A protein surface that mixes aromatic rings with charged and polar groups sets a binder a double problem: it must cover the rings while leaving each polar group either a partner or access to water. Such a site lies on a pentapeptide repeat-containing protein from Paenibacillus, whose sequence here may represent a single domain.

Target: MLQDKEITVNELLGYIRSGQKNFCRIEVLDIGEVKGEVCDDIVFKECGMAVDFSGSSFRNAKFIDCNIKTCSFKNTDLTNAEFIGNGVCSVEFYNAQIEGILFQNNYWHGFELTQEDIMRMVREEFYVE

Starting minibinder, 63 residues: RRRYRRMRKREYTEKELELQKRSAIFFMRLKPGNPALNEFARYLLATGNFDDDDDDDDDDLFR

Backbone model:
């Protein structure tokens, strides 16, 4: 288990590619991309990051008590993923696969978002017509 | 009361600022029947102050 560290996005990518699954109290200090990667079964607990995960796979992944403000999950596979207790300000979910997703106690600027909200969020980009 | 991780303050990139503006507009459309949310979204758009709960860490000592 990786815990209590401040890392870069490139280090995060290296850990993911090496098979690290459990991240606890990790802060990703820079902004960057982890696109098209297989992050299945990964667990982020009490982490902070602003990462563009577009196109990555997060099947059965868990985001617990994280601050993922400005992350992107566009075009991701979030099948059976869990997002519990997170700050999700400005997080995009457009075109994510959310079958079986558990989405509880996630907040946009203090407003709790629901399962109904995520079902709508996957259908629309933040940019409107 | 939510207890998700606080992030250290940093300057937002132009991309992040645009995303935050679009997020506010998006949620006004998503939840048109929530007056408190819509009022706050309009505040965010008018002020550009997208610092959120990172400063809301329950310390009354600083502000």

All structures and outcomes here are computed predictions, untested by experiment.

The binder's first helix runs past target Ser90, Trp108, Met121 and Phe126, and its second lies against target Trp108, His109 and Phe111. Its basic N-terminal loop reaches target Glu27 and Asn67, while its acidic tail approaches target Lys69. Each design is made from the current lead, initially this sequence, and its substitutions are carried forward only if it ranks higher.

Within the binder, Tyr4→Ile + Leu37→Tyr + Phe50→Ile decreases predicted affinity. In the lead, binder Tyr4 rests against target Asn67, Gly87 and Tyr107, Leu37 meets target Trp108 and Phe111, and the Phe50 backbone hydrogen-bonds to target Lys69. The variant cannot be placed reliably. Losing the flat ring at position 4 or crowding position 37 could be responsible.

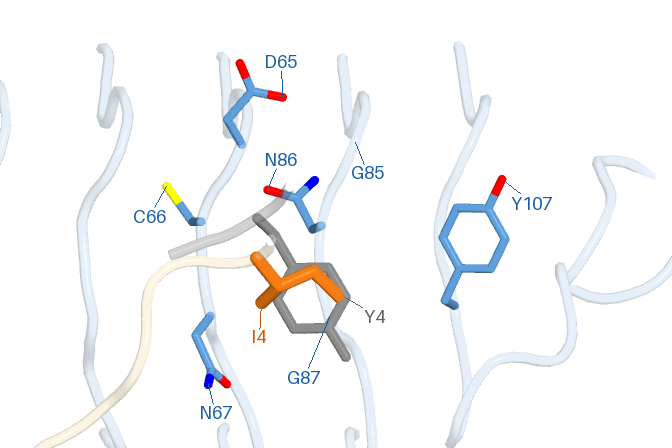
Tyr4→Ile beside target Asn67, Gly87 and Tyr107, with the old side chain gray, the new one orange and target residues blue. The close-ups each come from a single predicted structure, whose polar contacts are dashed; only those that persist from model to model count as bonds in the text.

With Lys15→Glu + Phe27→His installed, the design is expected to prove a far inferior binder. On the first helix, Lys15 only grazes the target, whereas Phe27 lies against target Trp108, Leu113 and Met121. No dependable binding mode emerges. A polar imidazole may suit that nonpolar patch poorly, though the charge reversal could contribute.

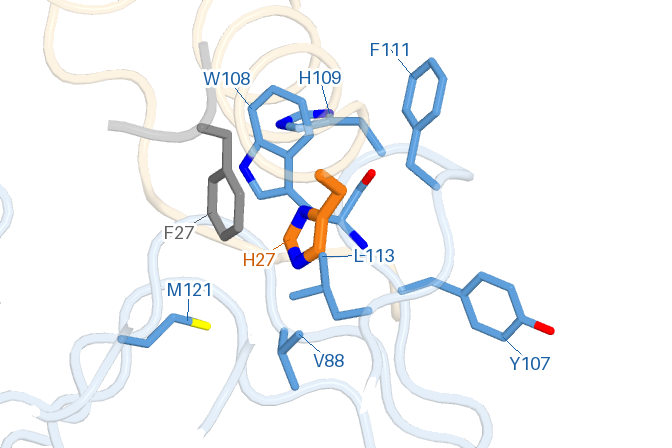
Phe27→His overlaid on the earlier pose, among target Trp108, Leu113 and Met121.

Applied to the current lead, Glu18→Asp + Leu19→His is modelled as binding-neutral. Either acid at position 18 just brushes target Tyr127. Binder His19 keeps leucine's contacts with target Glu92 and Phe126, adding hydrogen bonds to target Tyr127 and the Ser90 backbone. These may merely repay the cost of stripping water from the histidine.

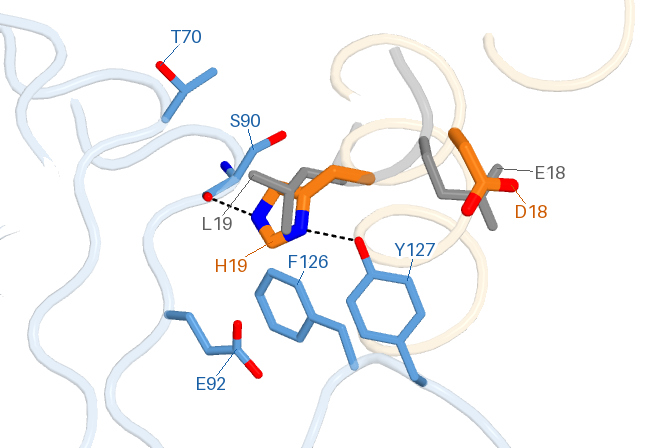
Glu18→Asp + Leu19→His near target Ser90, Glu92, Phe126 and Tyr127.

When the N-terminal loop is modified through Met7→Arg, computed affinity holds steady. Methionine lies against target Gly48, Met49 and Asn67, while arginine finds no lasting partner. The methionine contacts appear dispensable, or are offset as binder Asp53 meets target Lys69.

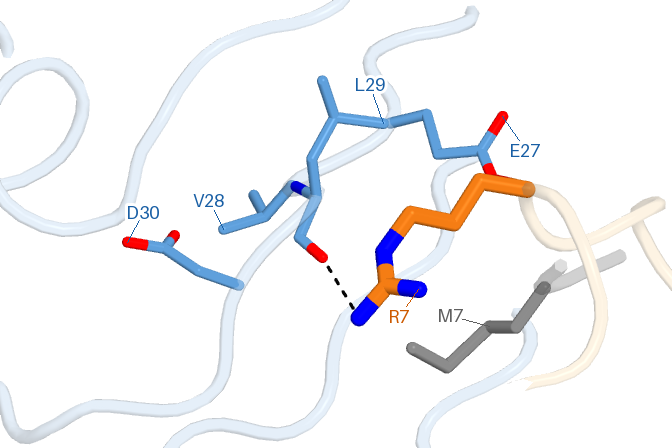
Met7→Arg, with the old binder overlaid on the new pose, near target Glu27 through Asp30.

Asp52→Gly is likely a wash. This tail position gives up its contact with target His109, but binder Asp53 takes it over and Asp54 forms a salt bridge with target Lys69. A run of aspartates seems able to cover for a missing member.

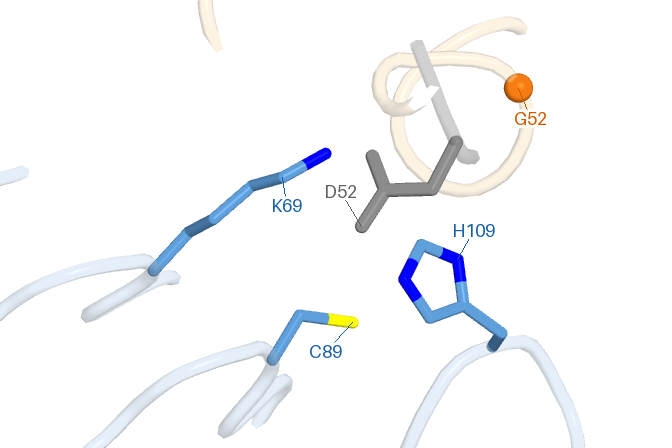
Asp52→Gly near target Lys69, Cys89 and His109.

The Arg22→Gln + Phe26→Ile + Asp51→Asn change does not alter predicted affinity. On the first helix, Gln22 largely withdraws from target Phe126 and Tyr127, and Ile26 keeps target Glu124 and Phe126 but loses Met121. Tail position 51 stays marginal. A new salt bridge from binder Asp53 to target Lys69 may balance the lost packing.

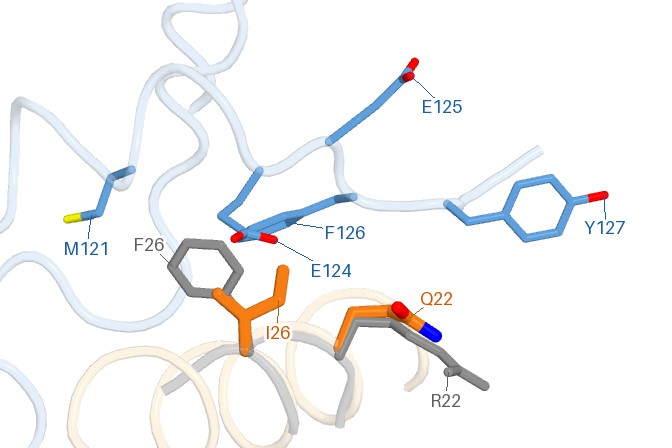
Arg22→Gln + Phe26→Ile beside target Met121, Glu124, Phe126 and Tyr127.

With Gln20→Met + Arg29→Lys installed, the design is expected to be an equivalent binder. Position 20 loosens its contact with target Thr70, and the shorter Lys29 fails to reproduce arginine's salt bridge to target Glu124. Neither first-helix interaction seems essential, perhaps because water competes well for such polar groups.

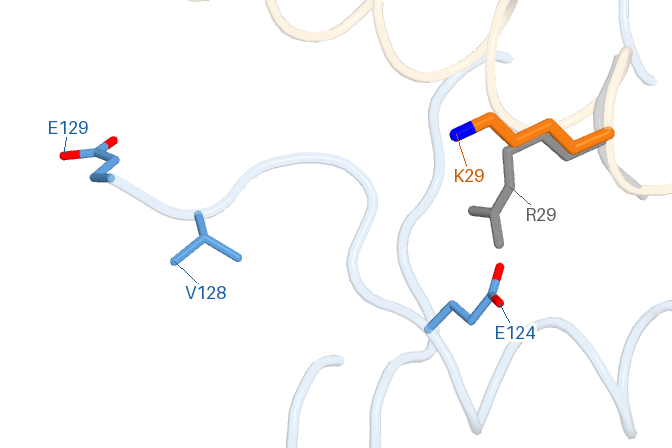
Arg29→Lys near target Glu124, Val128 and Glu129.

Applied to the current lead, Phe40→Tyr favors predicted binding, and this design becomes the lead. Both rings, projecting from the second helix, lie against target His109 and Phe111, and no hydrogen bond appears for the added hydroxyl. Elsewhere, binder Asp53 gains a salt bridge to target Lys69 and contact with Cys89. The gain belongs to this substitution, although its local contacts do not explain it.

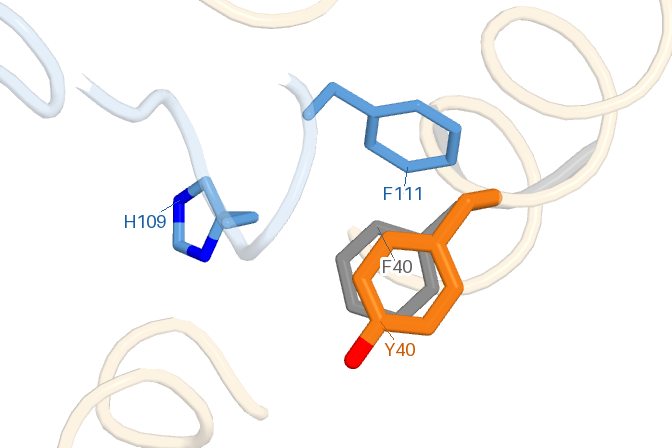
Phe40→Tyr beside target His109 and Phe111.

Modified through Ser23→Ala + Phe27→Leu + Arg29→Met, the binder falls in computed affinity. Ala23 cannot make serine's hydrogen bond to target Trp108, Leu27 reaches that tryptophan but no longer Leu113 or Met121, and Met29 forfeits the salt bridge to target Glu124. Binder Leu37 also leaves the tryptophan. Since losing the salt bridge is tolerated with Lys29, a weakened hold around target Trp108 is the more plausible cause.

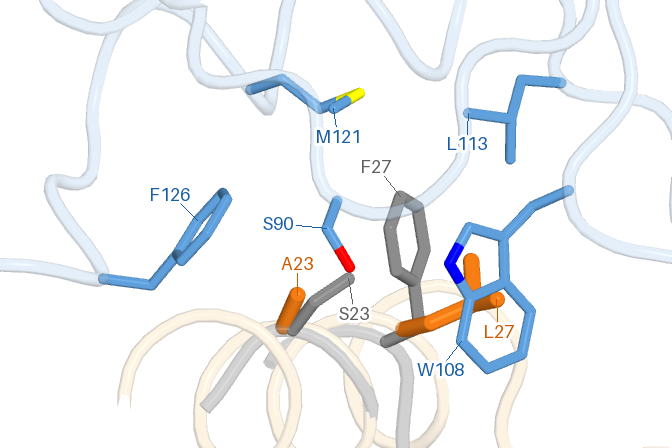
Ser23→Ala + Phe27→Leu among target Ser90, Trp108, Leu113, Met121 and Phe126.

Leu44→Asn is likely a setback. Leucine on the second helix covers target Trp108 and His109, and with asparagine there the binder's placement becomes uncertain. A small, strongly hydrated amide is presumably a poor replacement for hydrocarbon against these rings.

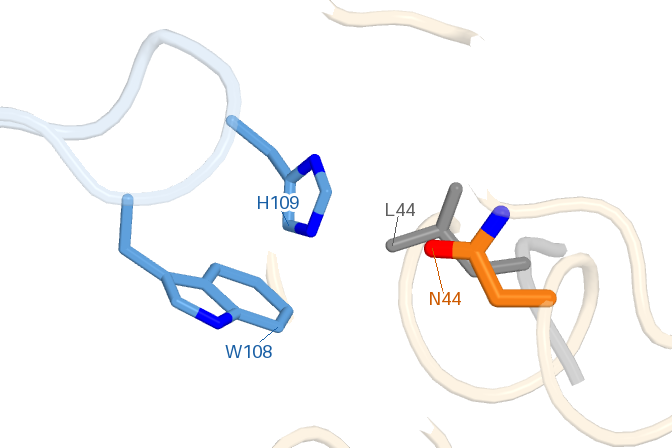
Leu44→Asn beside target Trp108 and His109.

Within the first helix, Gln20→His + Arg22→Glu increases predicted affinity, and both substitutions enter the lead. His20 exchanges glutamine's contact with target Thr70 for a hydrogen bond to Ser90. Glu22 lies against target Phe126 and Tyr127 as arginine does. Farther away, binder Arg63 engages target His109 through Phe111, while Tyr12 and Phe50 lose hydrogen bonds to target Lys69. The histidine's new bond is an attractive explanation, but its effect is not isolated.

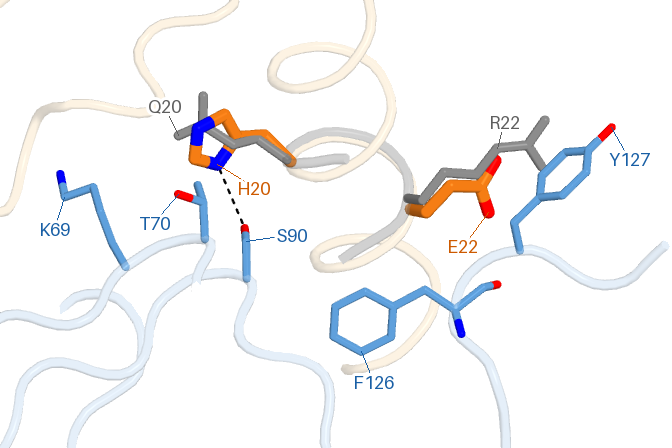
Gln20→His + Arg22→Glu near target Thr70, Ser90, Phe126 and Tyr127.

With Arg2→Pro + Glu22→Arg + Phe27→Val installed, the design is expected to prove a superior binder and takes the lead. Pro2 settles against target Tyr107, where arginine has no stable contact. The restored Arg22 retains target Phe126 and Tyr127, and Val27 keeps target Trp108 while releasing Leu113 and Met121. Binder Tyr12 and Phe50 regain their bonds to target Lys69. Proline may help by stiffening the loop against an aromatic ring, though the credit cannot be divided.

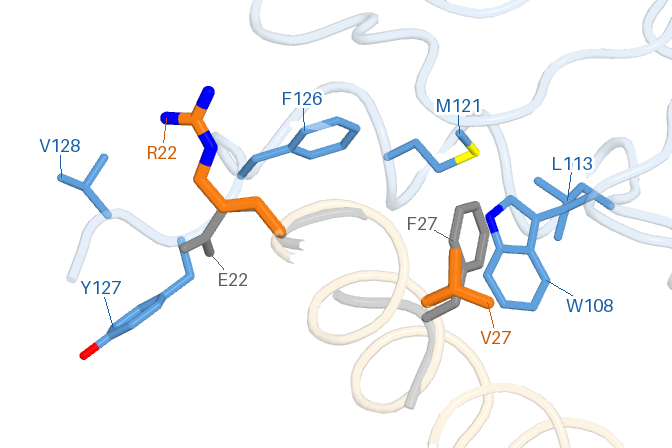
Glu22→Arg + Phe27→Val among target Trp108, Leu113, Met121, Phe126 and Tyr127.

Applied to the current lead, Arg10→Glu + Tyr12→Ser + Lys31→Trp strongly disfavors modelled binding. Among these loop residues, Arg10 only skims target Ile31, Tyr12 hydrogen-bonds to target Lys69, and Lys31 pairs with target Asp117. The variant has no trustworthy pose. Serine probably lacks tyrosine's reach, and bulky, neutral tryptophan cannot form the ion pair, but the charge reversal may matter too.

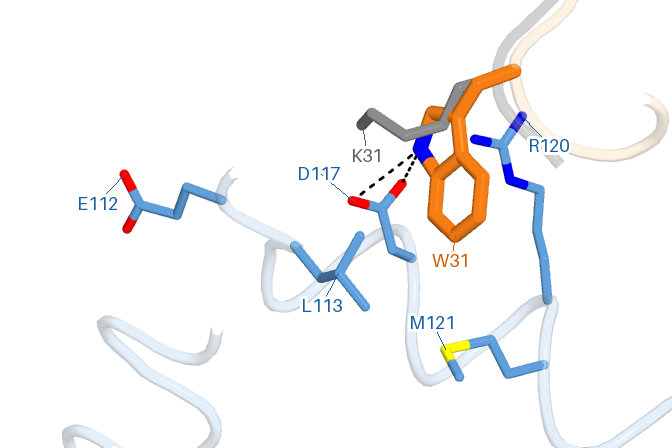
Lys31→Trp near target Leu113, Asp117 and Arg120.

When the binder is modified through His20→Met + Val27→Phe + Lys31→His, computed affinity falls. Phe27 recovers target Leu113 and Met121, but Met20 cannot hydrogen-bond to target Ser90 as histidine does, and His31 replaces the salt bridge to target Asp117 with a hydrogen bond. Binder Leu30 also loses its backbone bond to target Arg120. The added nonpolar contact apparently fails to repay these polar losses.

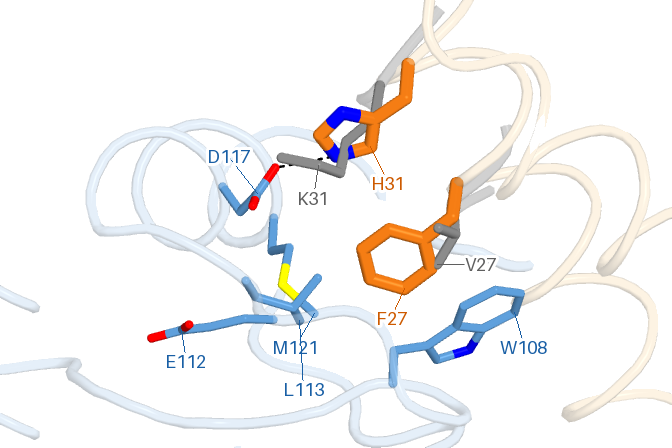
Val27→Phe + Lys31→His among target Trp108, Leu113, Asp117 and Met121.

Tyr4→Thr + Arg5→Thr is likely a major setback. In the lead, Tyr4 covers target Asp65, Asn67, Asn86 and Gly87. Arg5 pairs with target Glu27 and hydrogen-bonds to the Glu46 backbone, while its own backbone bonds to target Asp65 and Asn67. Neither threonine holds a persistent contact, and the binder shifts position. Short, branched side chains seem unable to anchor this loop.

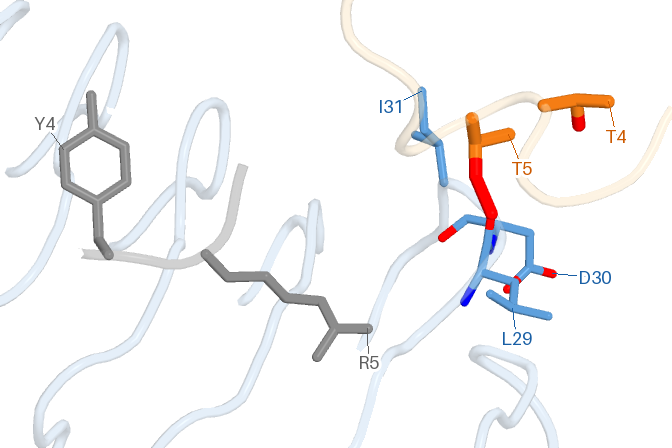
Tyr4→Thr + Arg5→Thr, with the old binder overlaid on the new pose, near target Leu29, Asp30 and Ile31.

Within the second helix, Leu37→Val leaves predicted affinity essentially unaltered. Valine still meets target Phe111 but falls short of Trp108, which binder Ala24 also releases. Other binder residues around that tryptophan may cover it adequately.

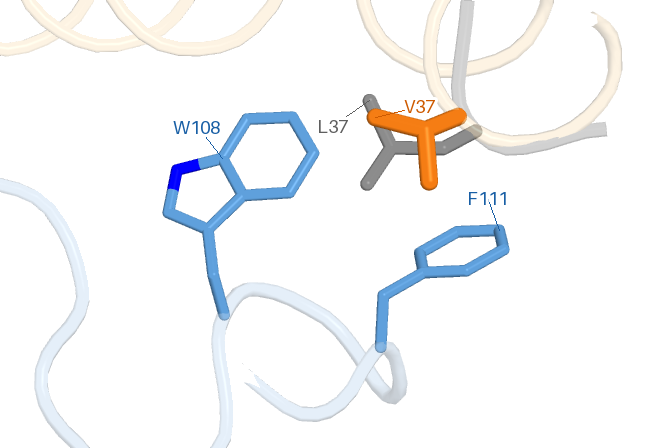
Leu37→Val beside target Trp108 and Phe111.

With Arg8→Lys + Leu19→Ile installed, the design is expected to be a superior binder, and it becomes the lead. Loop position 8 has no regular partner before or after. Position 19 moves from target Thr70, Ser90 and Phe126 to Tyr127. One helical turn away, binder Lys15 gains contact with that tyrosine and a salt bridge to target Glu129, and in the tail Asp54 hydrogen-bonds to target Asn67. Isoleucine may reseat this end of the helix, although a role for Lys8 is not excluded.

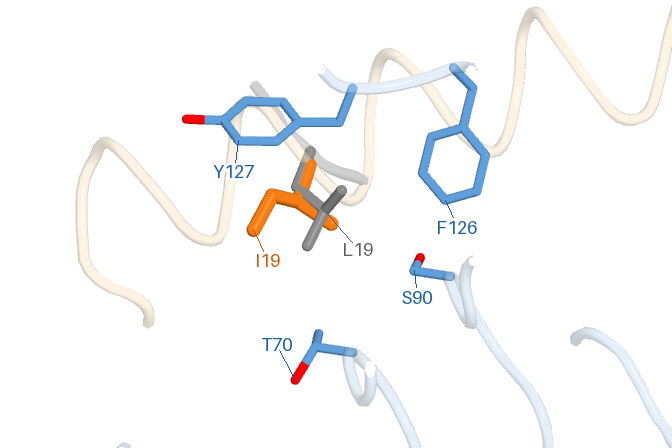
Leu19→Ile near target Thr70, Ser90, Phe126 and Tyr127.

Applied to the current lead, Tyr40→Arg + Asp54→Ser disfavors predicted binding. Arg40 keeps target Phe111 but loses His109, as do binder Asp52 and Leu61 in the case of that histidine. Ser54 gives up aspartate's hydrogen bond to target Asn67 and salt bridge to Lys69. The missing ring, the missing charge or both could account for the decline.

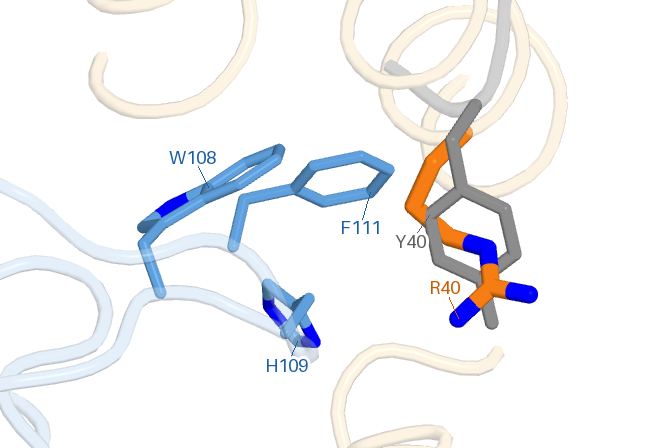
Tyr40→Arg beside target Trp108, His109 and Phe111.

The best design overall therefore carries Arg2→Pro + Arg8→Lys + Leu19→Ile + Gln20→His + Phe27→Val + Phe40→Tyr. It ranks far above the start, and its interface is predicted with confidence.

Final sequence: RPRYRRMKKREYTEKELEIHKRSAIFVMRLKPGNPALNEYARYLLATGNFDDDDDDDDDDLFR

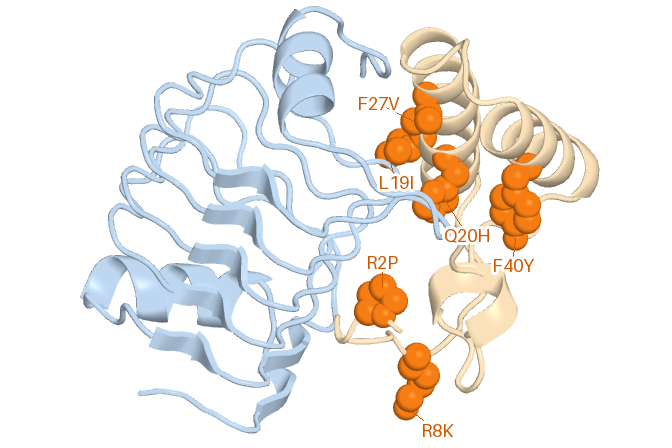
The whole final complex, with the target pale blue, the binder pale orange and side chains that differ from the start as orange spheres.

The predictions favor a binder that covers target Trp108, His109 and Phe111 with largely nonpolar side chains. Tyrosine at binder position 40 and leucine at 44 have the clearest support, since each is tested alone. Valine suffices at 37 and, alongside its accompanying substitutions, at 27. The N-terminal loop appears to need the Tyr4 and Arg5 pair, a flat ring beside a long cation that reaches target Glu27.

Evidence from combined substitutions also favors Pro2 and Ile19 against target Tyr107 and Tyr127, hydrogen-bonding His20 and Ser23 facing target Ser90 and Trp108, and complementary charges: Lys15 for target Glu129, Lys31 for target Asp117, and tail aspartates for target Lys69. Binder positions 7, 18, 22 and 52 appear more forgiving. The predictions argue against shortening the anchor at 4 and 5, stripping the loops of their polar partners, and placing strongly polar side chains at 44 or, less certainly, at 27 and 40.